Interviewer: The target is a bacterial HicA family toxin from a type II toxin-antitoxin system: MGKYQKLLSSILSGRSDANIEFDELCRLLERLGFEQRVRGSHHIFRKSGVHERPNLQSTGGKAKPYQVKQVREIITRYKLSE

The starting antibody Fv, numbered sequentially along each chain, is: VH: EVTLKESGPALVKPTQTLTLTCTFSGFSLSASEMGDGWIRQPPGKALEWLANIEGPDYKRYNPSLKNRLTISKDTSKNQVVLTMTNMDPVDTATYYCARLLEKIIDVWGQGTMVTVSS VL: DIQMTQSPSSLSASVGDRVTITCLASEDIDDFLAWYQQKPGKAPKLLIYAADTLQSGVPSRFSGSGSGTDYTLTISSLQPEDFATYYCQQYVESAYTFGGGTKVEIK

Predicted complex (target, then binder):
């Protein structure tokens, strides 16, 4: 519970984009109401009312920094943290 | 300003290995959002994807050509190198390198024509 | 391997016409679809990515639509400079595939 609130705060701050655990980012998106489909190494997320579809890949267990930024922009645009 | 230029032989004999070099400027392939891809187009035919290299070292190959292709990068020279073994006349095509930005092919090189004949 | 079937393979239209090109994916590609324009003797140029997002510098007469397996490129009012071959391409996976192309000829 508090783990995902801390992760969300970390993502929204933008200060830790190179240090976000991939599996934890995927679970956060599911907690925010995204459905996940896995295609090989690609984890694709969709949510009703959200036009963007994150397509995430792990790099050494970490999320890619640009994909963390993409997720932050979606959370902000659609006010998913409120 | 982003530029990409393909270089390599215009003529290759059957069974030889083709080596193509993409020289780029105006961006770094070390960033996680950046990559390089190779696409070919036989005369009068459709585009065919060959290989990608993304971020530090994530590589993918066209499955139908997987055993013939190798992609690598040399960031000190701002170059990506594609090799394709066992060339055949059906591999005659224009070969393009291209920039990937967040997986999207957003900039293409001018292309280089490679003819495979005896 | 995701196959991209493009139709028609060619068409002829007059300046000012509305032109529609379709692209069918063999499976759901989740809007990870790009459209390219290629003029004779030139490299392709990106027009649209994410199914419906116009690349910077591309005229607003170009638009993309569709979802799932069915995607469409529309030119709302064909101009003489739009004579080209158009390709769709999926990038949902790192193994990209292109459609067979649609050649647009001006009457």
């Amino acid at each position: 519970m508090g783990k995902y609130q801390k992760l969300l705060s970390s993502i929204l701050s933008g200060r830790s984009d190179a240090n976000i655990e991939f599996d934890e980012l995927c679970r956060l998106l599911e907690r925010l109401g995204f459905e996940q489909r896995v295609r090989g190494s690609h984890h694709i997320f969709r949510k009703s009312g959200v036009h963007e579809r994150p397509n995430l890949q792990s790099t050494g267990g970490k999320a890619k920094p640009y994909q963390v930024k993409q997720v932050r922009e979606i959370i902000t645009r659609y006010k998913l943290s409120e | 300003e982003v530029t990409l230029k393909e270089s390599g032989p215009a003529l290759v004999k059957p069974t030889q290995t083709l080596t193509l070099t993409c020289t780029f400027s105006g961006f770094s392939l070390s960033a996680s959002e950046m990559g390089d891809g190779w696409i070919r187009q036989p005369p009068g035919k459709a585009l065919e994807w060959l290989a990608n290299i993304e971020g530090p070292d994530y590589k993918r190959y066209n499955p139908s050509l997987k055993n013939r292709l190798t992609i690598s990068k040399d960031t000190s020279k701002n170059q990506v190198v594609l090799t394709m073994t066992n060339m055949d006349p059906v591999d005659t095509a224009t070969y393009y390198c291209a920039r990937l930005l967040e997986k999207i092919i957003d900039v293409w090189g001018q292309g280089t024509m490679v003819t495979v004949s005896s | 391997d995701i196959q991209m079937t493009q139709s028609p393979s060619s068409l002829s239209a007059s300046v000012g016409d509305r032109v529609t090109i379709t692209c069918l994916a063999s499976e759901d590609i989740d809007d990870f679809l790009a459209w390219y324009q290629q003029k004779p003797g030139k490299a392709p140029k990106l027009l649209i990515y994410a199914a419906d997002t116009l690349q910077s510098g591309v005229p607003s007469r170009f638009s993309g639509s569709g979802s799932g397996t069915d995607y469409t490129l529309t030119i709302s009012s064909l101009q003489p400079e739009d004579f080209a071959t158009y390709y769709c391409q999926q990038y949902v996976e790192s193994a990209y595939t292109f459609g067979g192309g649609t050649k647009v000829e001006i009457k």

Designer: All structures and binding outcomes here are computed predictions, not measurements.

Interviewer: What does heavy-chain E33V, in CDR-H1, do?

Designer: It makes a far poorer predicted binder, so the starting design stays as the parent. The glutamate rests against target Y66, whereas with valine the antibody cannot be placed reliably on the target. Valine is shorter, branched and uncharged, so the loss may reflect shape, charge or both.

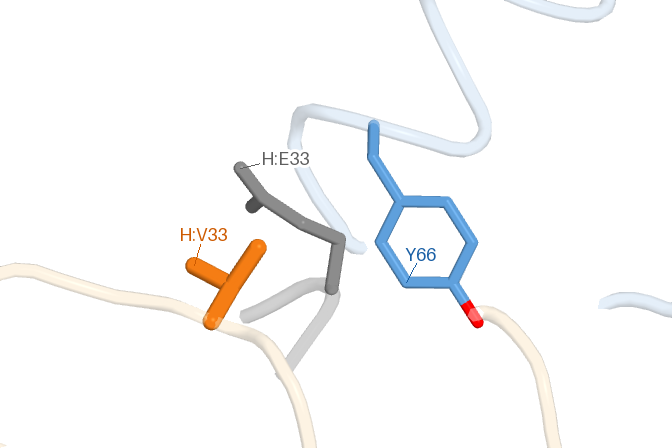
Heavy-chain E33V overlaid on the parent's pose, with the old side chain gray, the new one orange and target Y66 blue. Each close-up shows one of several predicted models, with close polar atoms joined by dashes; the description keeps to bonds found in a majority of the models.

Interviewer: How about heavy-chain K103T with light-chain E27H and E93S?

Designer: That variant is also a much poorer predicted binder, and it is dropped. In the parent, the CDR-H3 lysine hydrogen-bonds to target Q57, and both light-chain glutamates form salt bridges with target R39. The variant has no dependable pose. Removing acids beside an arginine is plausibly costly, but I can't separate that from losing the lysine.

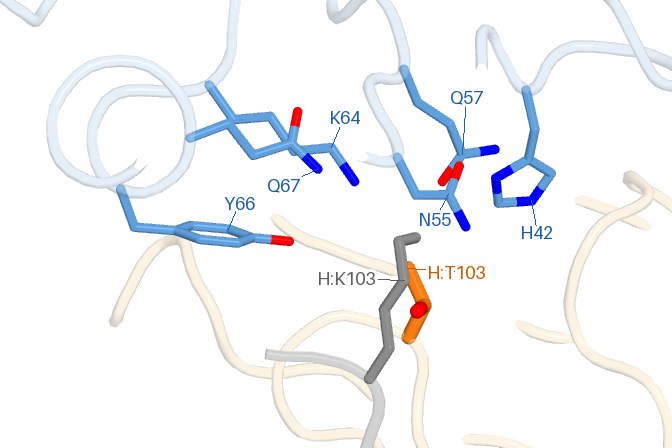
Heavy-chain K103T, with target residues including Q57, K64 and Y66.

Interviewer: And heavy-chain E33M and E102Y with light-chain D28Y?

Designer: Together they give a far poorer predicted binder, and the parent stands. Both heavy-chain glutamates lie against target Y66, with E102 also hydrogen-bonding to target Q70, while light-chain D28 pairs with target R37 and R46. The new contacts are too uncertain to read. Each mutation removes a negative charge, which probably suits this basic surface badly.

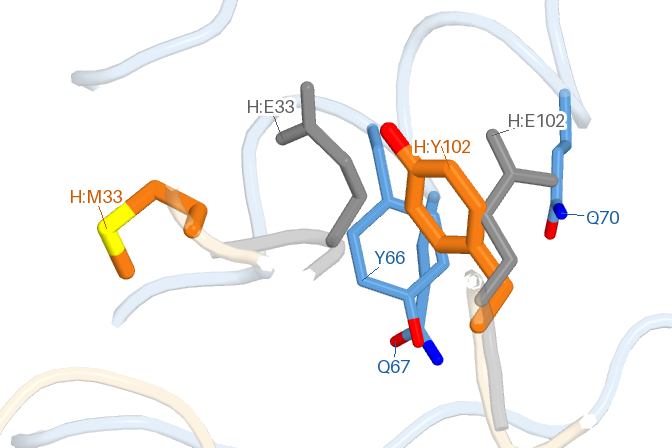
Heavy-chain E102Y and E33M overlaid on the parent's pose, beside target Y66, Q67 and Q70.

Interviewer: What happens with heavy-chain S32D, in CDR-H1?

Designer: This is a better predicted binder and becomes the parent. Serine only grazes target P65 and Y66. Aspartate settles against both helical residues and hydrogen-bonds to the backbone of Y66. A carboxylate is a good acceptor for a backbone amide, so it may anchor the loop to the helix.

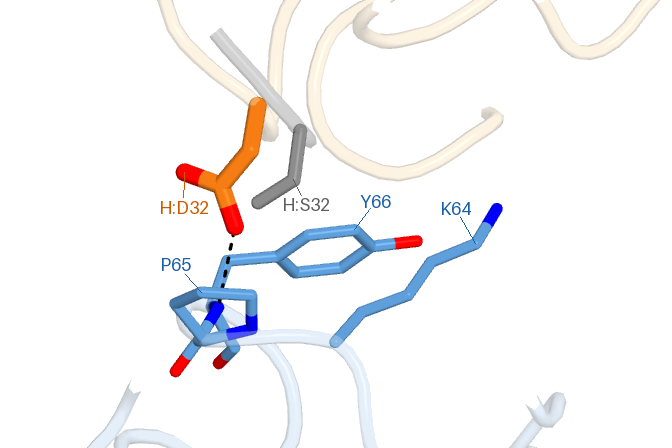
Heavy-chain S32D beside target K64, P65 and Y66.

Interviewer: And heavy-chain P56D, in CDR-H2?

Designer: The result is a far better predicted binder, and the mutation is carried forward. Proline has no consistent contact with the target, but aspartate hydrogen-bonds to target T59 and forms a salt bridge with target K64, which likely explains the gain. Elsewhere, light-chain S94 gains a hydrogen bond to target H42, heavy-chain Y58 loses one to target S41, and light-chain D28 stops packing against target R37.

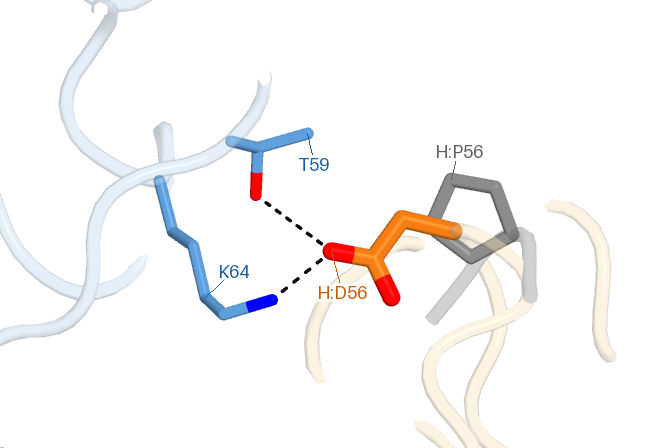
Heavy-chain P56D with target T59 and K64.

Interviewer: How does heavy-chain R60Y, in the same CDR, fare?

Designer: Predicted binding is about the same, so the parent is kept. Arginine makes no lasting contact, and tyrosine only brushes target Q57 and K64. Nearby, heavy-chain E54 gains a salt bridge with target K64, while heavy-chain Y58 shifts from target Q57 to T59. Such gains and losses may cancel.

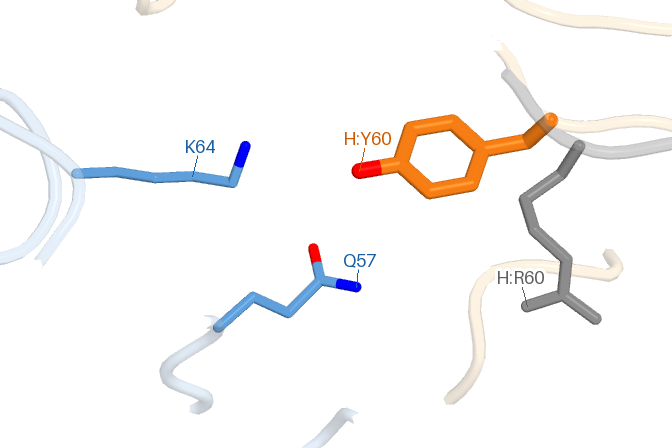
Heavy-chain R60Y with target Q57 and K64.

Interviewer: What about heavy-chain E33Q and D56S with light-chain V92D?

Designer: A far poorer predicted binder results, and none of these is kept. There is no trustworthy pose, but serine cannot preserve the salt bridge from heavy-chain D56 to target K64. In the parent, heavy-chain E33 touches target Y66, and light-chain V92, in CDR-L3, lies against target R39 with a backbone hydrogen bond to target N55. Adding an acid there doesn't rescue the combination.

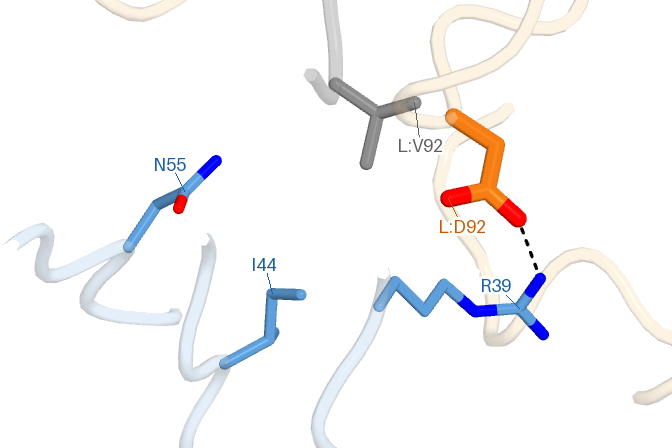
Light-chain V92D among target R39, I44 and N55.

Interviewer: Suppose heavy-chain D32S and E54V come with light-chain D30N?

Designer: The variant is a much poorer predicted binder and is set aside. Light-chain D30, in CDR-L1, forms salt bridges with target R37, R39 and R53, and asparagine keeps roughly its shape without its charge. The heavy-chain mutations remove the aspartate that holds target Y66 and a glutamate that skims target K64. Lost charge is a reasonable suspect, though the variant's placement is unresolved.

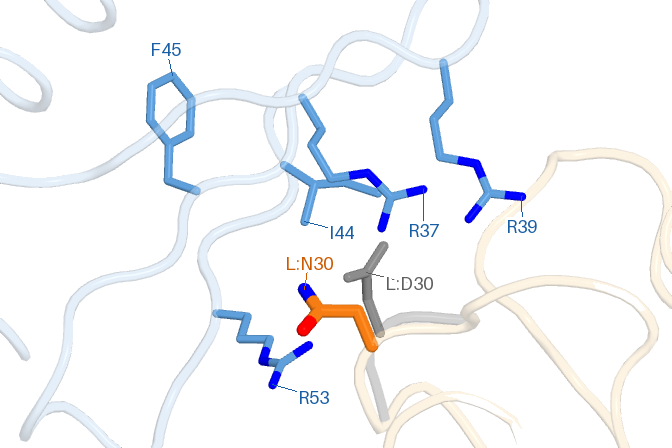
Light-chain D30N overlaid on the parent's pose, near target R37, R39, I44 and R53.

Interviewer: And heavy-chain D32S and D56S with light-chain V92W?

Designer: Again the predicted binder is far poorer, leaving the parent unchanged. The serines replace the aspartates that engage target Y66, T59 and K64, which may be enough to explain it. Tryptophan could also crowd target R39, where valine fits, but without a credible pose that is a guess.

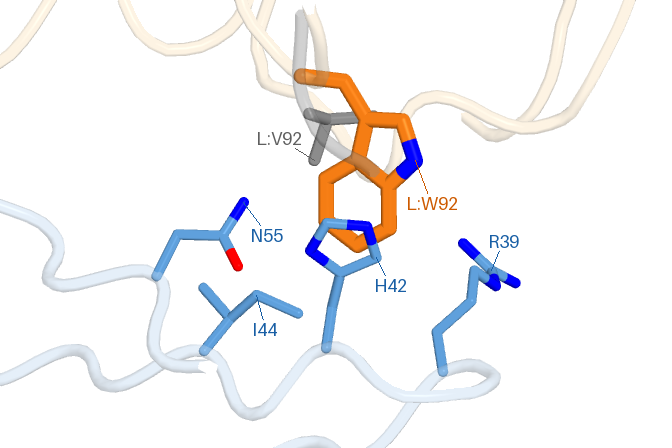
Light-chain V92W with target R39, H42, I44 and N55.

Interviewer: What does heavy-chain K103F do alone?

Designer: It yields a far poorer predicted binder, so lysine stays. Phenylalanine sits against target H42, N55 and Q57, but cannot make lysine's hydrogen bond to Q57. Hydrogen bonds also vanish between heavy-chain Y58 and target Q57, light-chain D52 and target H51, and light-chain V92 and target N55. The added packing, and a salt bridge gained elsewhere, apparently don't compensate.

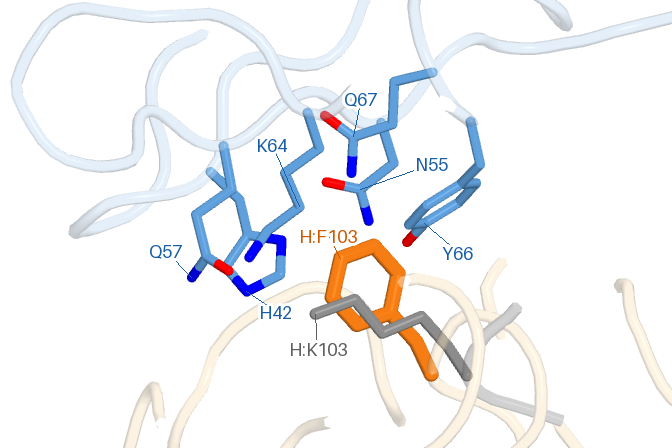
Heavy-chain K103F, with target residues including H42, N55 and Q57.

Interviewer: How about heavy-chain Y58S, in CDR-H2?

Designer: It is a comparable predicted binder and doesn't replace the parent. Tyrosine leans on target Q57 and hydrogen-bonds to it, while serine just reaches target K64. Light-chain D28 and S94 pick up contacts with target R37 and H42, respectively. The aromatic ring seems dispensable.

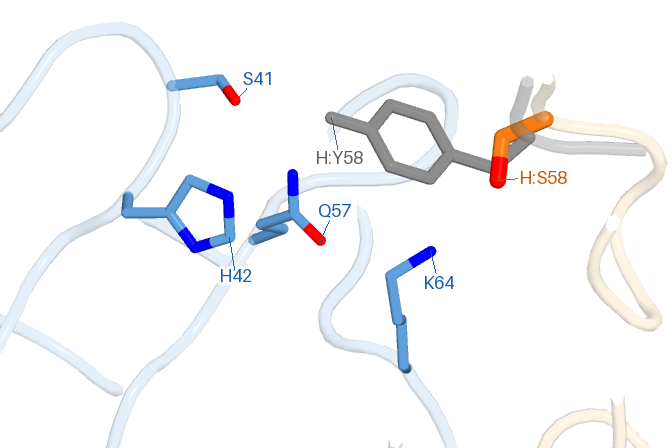
Heavy-chain Y58S with target S41, H42, Q57 and K64.

Interviewer: And heavy-chain K103G?

Designer: Glycine makes a much poorer predicted binder and is not kept. No clear pose emerges, and there is no side chain left to reach target Q57. Since both phenylalanine and glycine fare badly, I infer that this position needs a long hydrogen-bond donor.

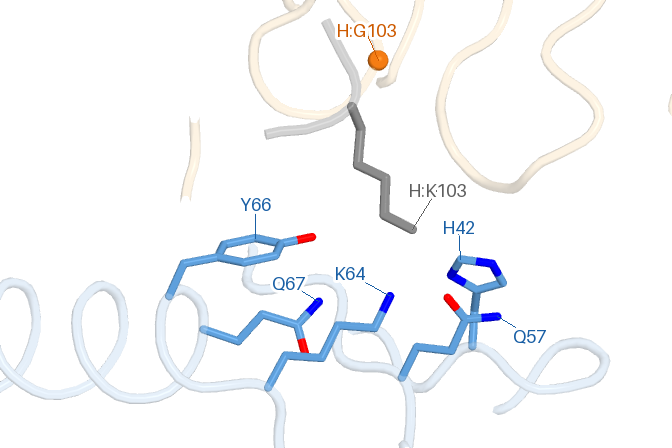
Heavy-chain K103G, with target residues including Q57, K64 and Y66.

Interviewer: What comes of heavy-chain D32Y with light-chain E27Y and F32L?

Designer: They produce a far poorer predicted binder, so the parent remains. The tyrosines replace acids that bond to the backbone of target Y66 and pair with target R39. Leucine replaces a CDR-L1 ring lying across target I44, R53 and N55. Any of these could matter, and the modelled complex is too uncertain to say which.

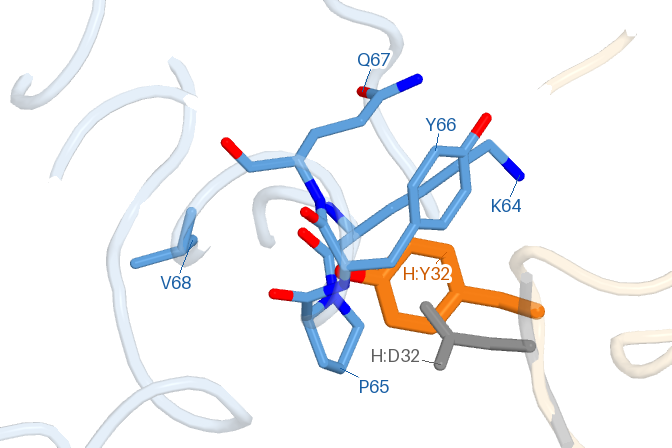
Heavy-chain D32Y overlaid on the parent's pose, near target K64, P65 and Y66.

Interviewer: What about heavy-chain Y58D and R60Y with light-chain E93D?

Designer: That combination is a better predicted binder and becomes the parent. Heavy-chain position 58 trades its hydrogen bond to target Q57 for a salt bridge with target K64, and heavy-chain Y60 takes over bonding to Q57. Heavy-chain E54 also pairs with that lysine. Light-chain D93 keeps the salt bridge to target R39 but loses a backbone hydrogen bond to target H42, while light-chain D28 and D30 give up some arginine contacts. Heavy-chain R60Y alone changes little, so the mutations may cooperate, but none can take sole credit.

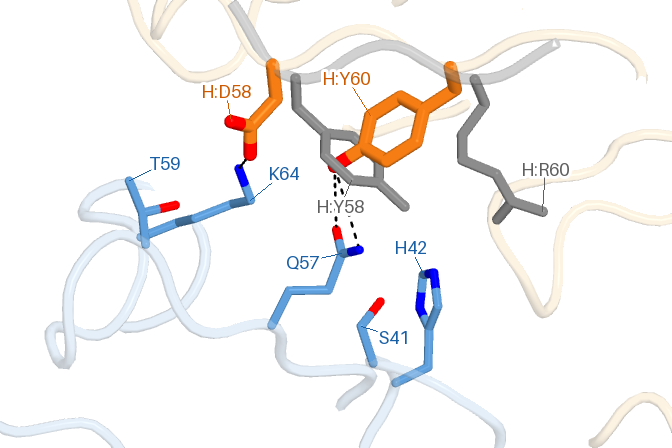
Heavy-chain Y58D and R60Y, with target residues including Q57, T59 and K64.

Interviewer: How does heavy-chain E102P, in CDR-H3, turn out?

Designer: It is a far poorer predicted binder, and glutamate is retained. Proline still touches target Y66 but loses the packing and hydrogen bond with target Q70. Heavy-chain D32 also loses its hold on target P65 and Y66, suggesting that the rigid proline disturbs how both loops meet the helix.

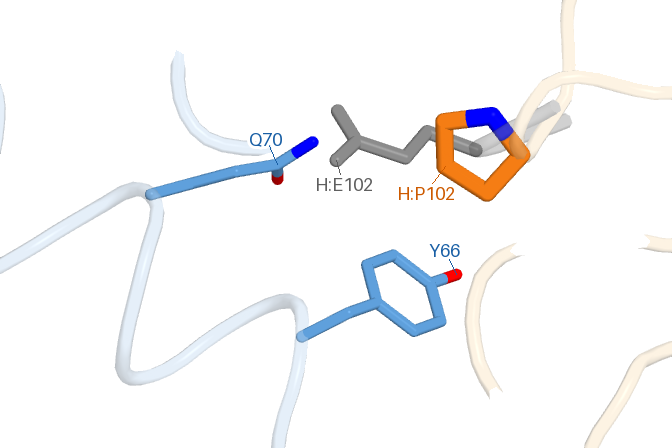
Heavy-chain E102P with target Y66 and Q70.

Interviewer: And heavy-chain E33Y?

Designer: Tyrosine gives a much poorer predicted binder, so the parent holds. It keeps glutamate's contact with target Y66 and adds one with target K69, so the contacts don't explain the result. Every replacement tried here removes a negative charge, which hints at longer-range attraction to the basic target.

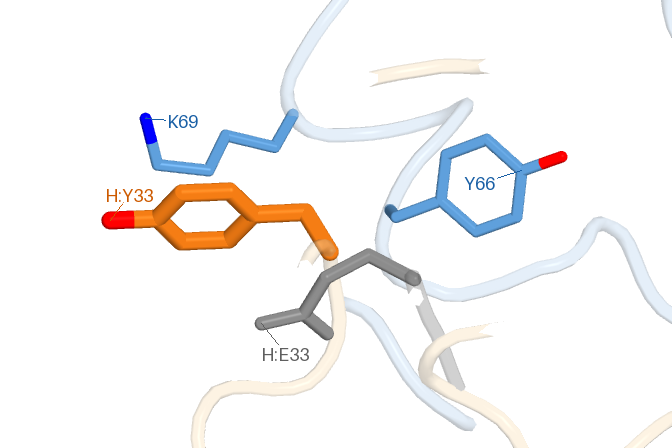
Heavy-chain E33Y with target Y66 and K69.

Interviewer: Which design comes out best overall?

Designer: The one carrying heavy-chain S32D, P56D, Y58D and R60Y with light-chain E93D. It is a far better predicted binder than the start, with a confidently modelled interface: VH: EVTLKESGPALVKPTQTLTLTCTFSGFSLSADEMGDGWIRQPPGKALEWLANIEGDDDKYYNPSLKNRLTISKDTSKNQVVLTMTNMDPVDTATYYCARLLEKIIDVWGQGTMVTVSS VL: DIQMTQSPSSLSASVGDRVTITCLASEDIDDFLAWYQQKPGKAPKLLIYAADTLQSGVPSRFSGSGSGTDYTLTISSLQPEDFATYYCQQYVDSAYTFGGGTKVEIK

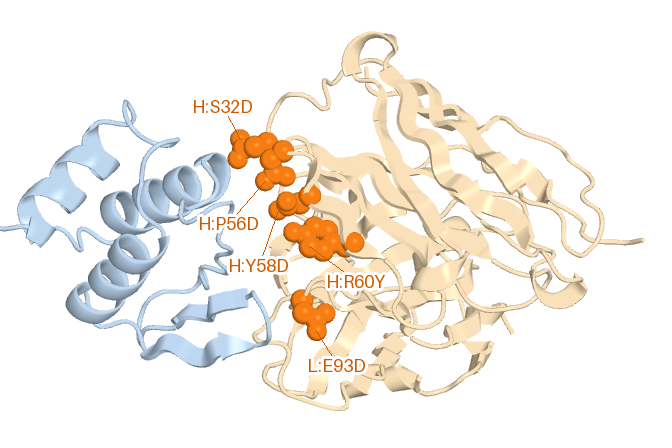
The whole final complex, with the target pale blue, the binder pale orange and side chains that differ from the start as orange spheres.

Interviewer: What does this target want from a binder?

Designer: The predictions favor acids facing its lysine and arginines, supported by well-placed hydrogen bonds. Heavy-chain E54, D56 and D58 gather around target K64. Heavy-chain D32, E33 and E102 hold the target helix around Y66, and heavy-chain Y60 and K103 offer long, polar side chains to target Q57.

Light-chain E27, D28, D30, D31 and D93 meet the patch formed by target R37, R39, R46 and R53. Light-chain F32 adds aromatic packing, and light-chain V92 and S94 make backbone hydrogen bonds with target H42. These preferences are less certain, because light-chain mutations appear only in combinations.

The predictions disfavor stripping away interface acids, putting proline at heavy-chain 102, or replacing heavy-chain E33 or K103 with aromatic or small nonpolar residues, even where a ring touches more of the target.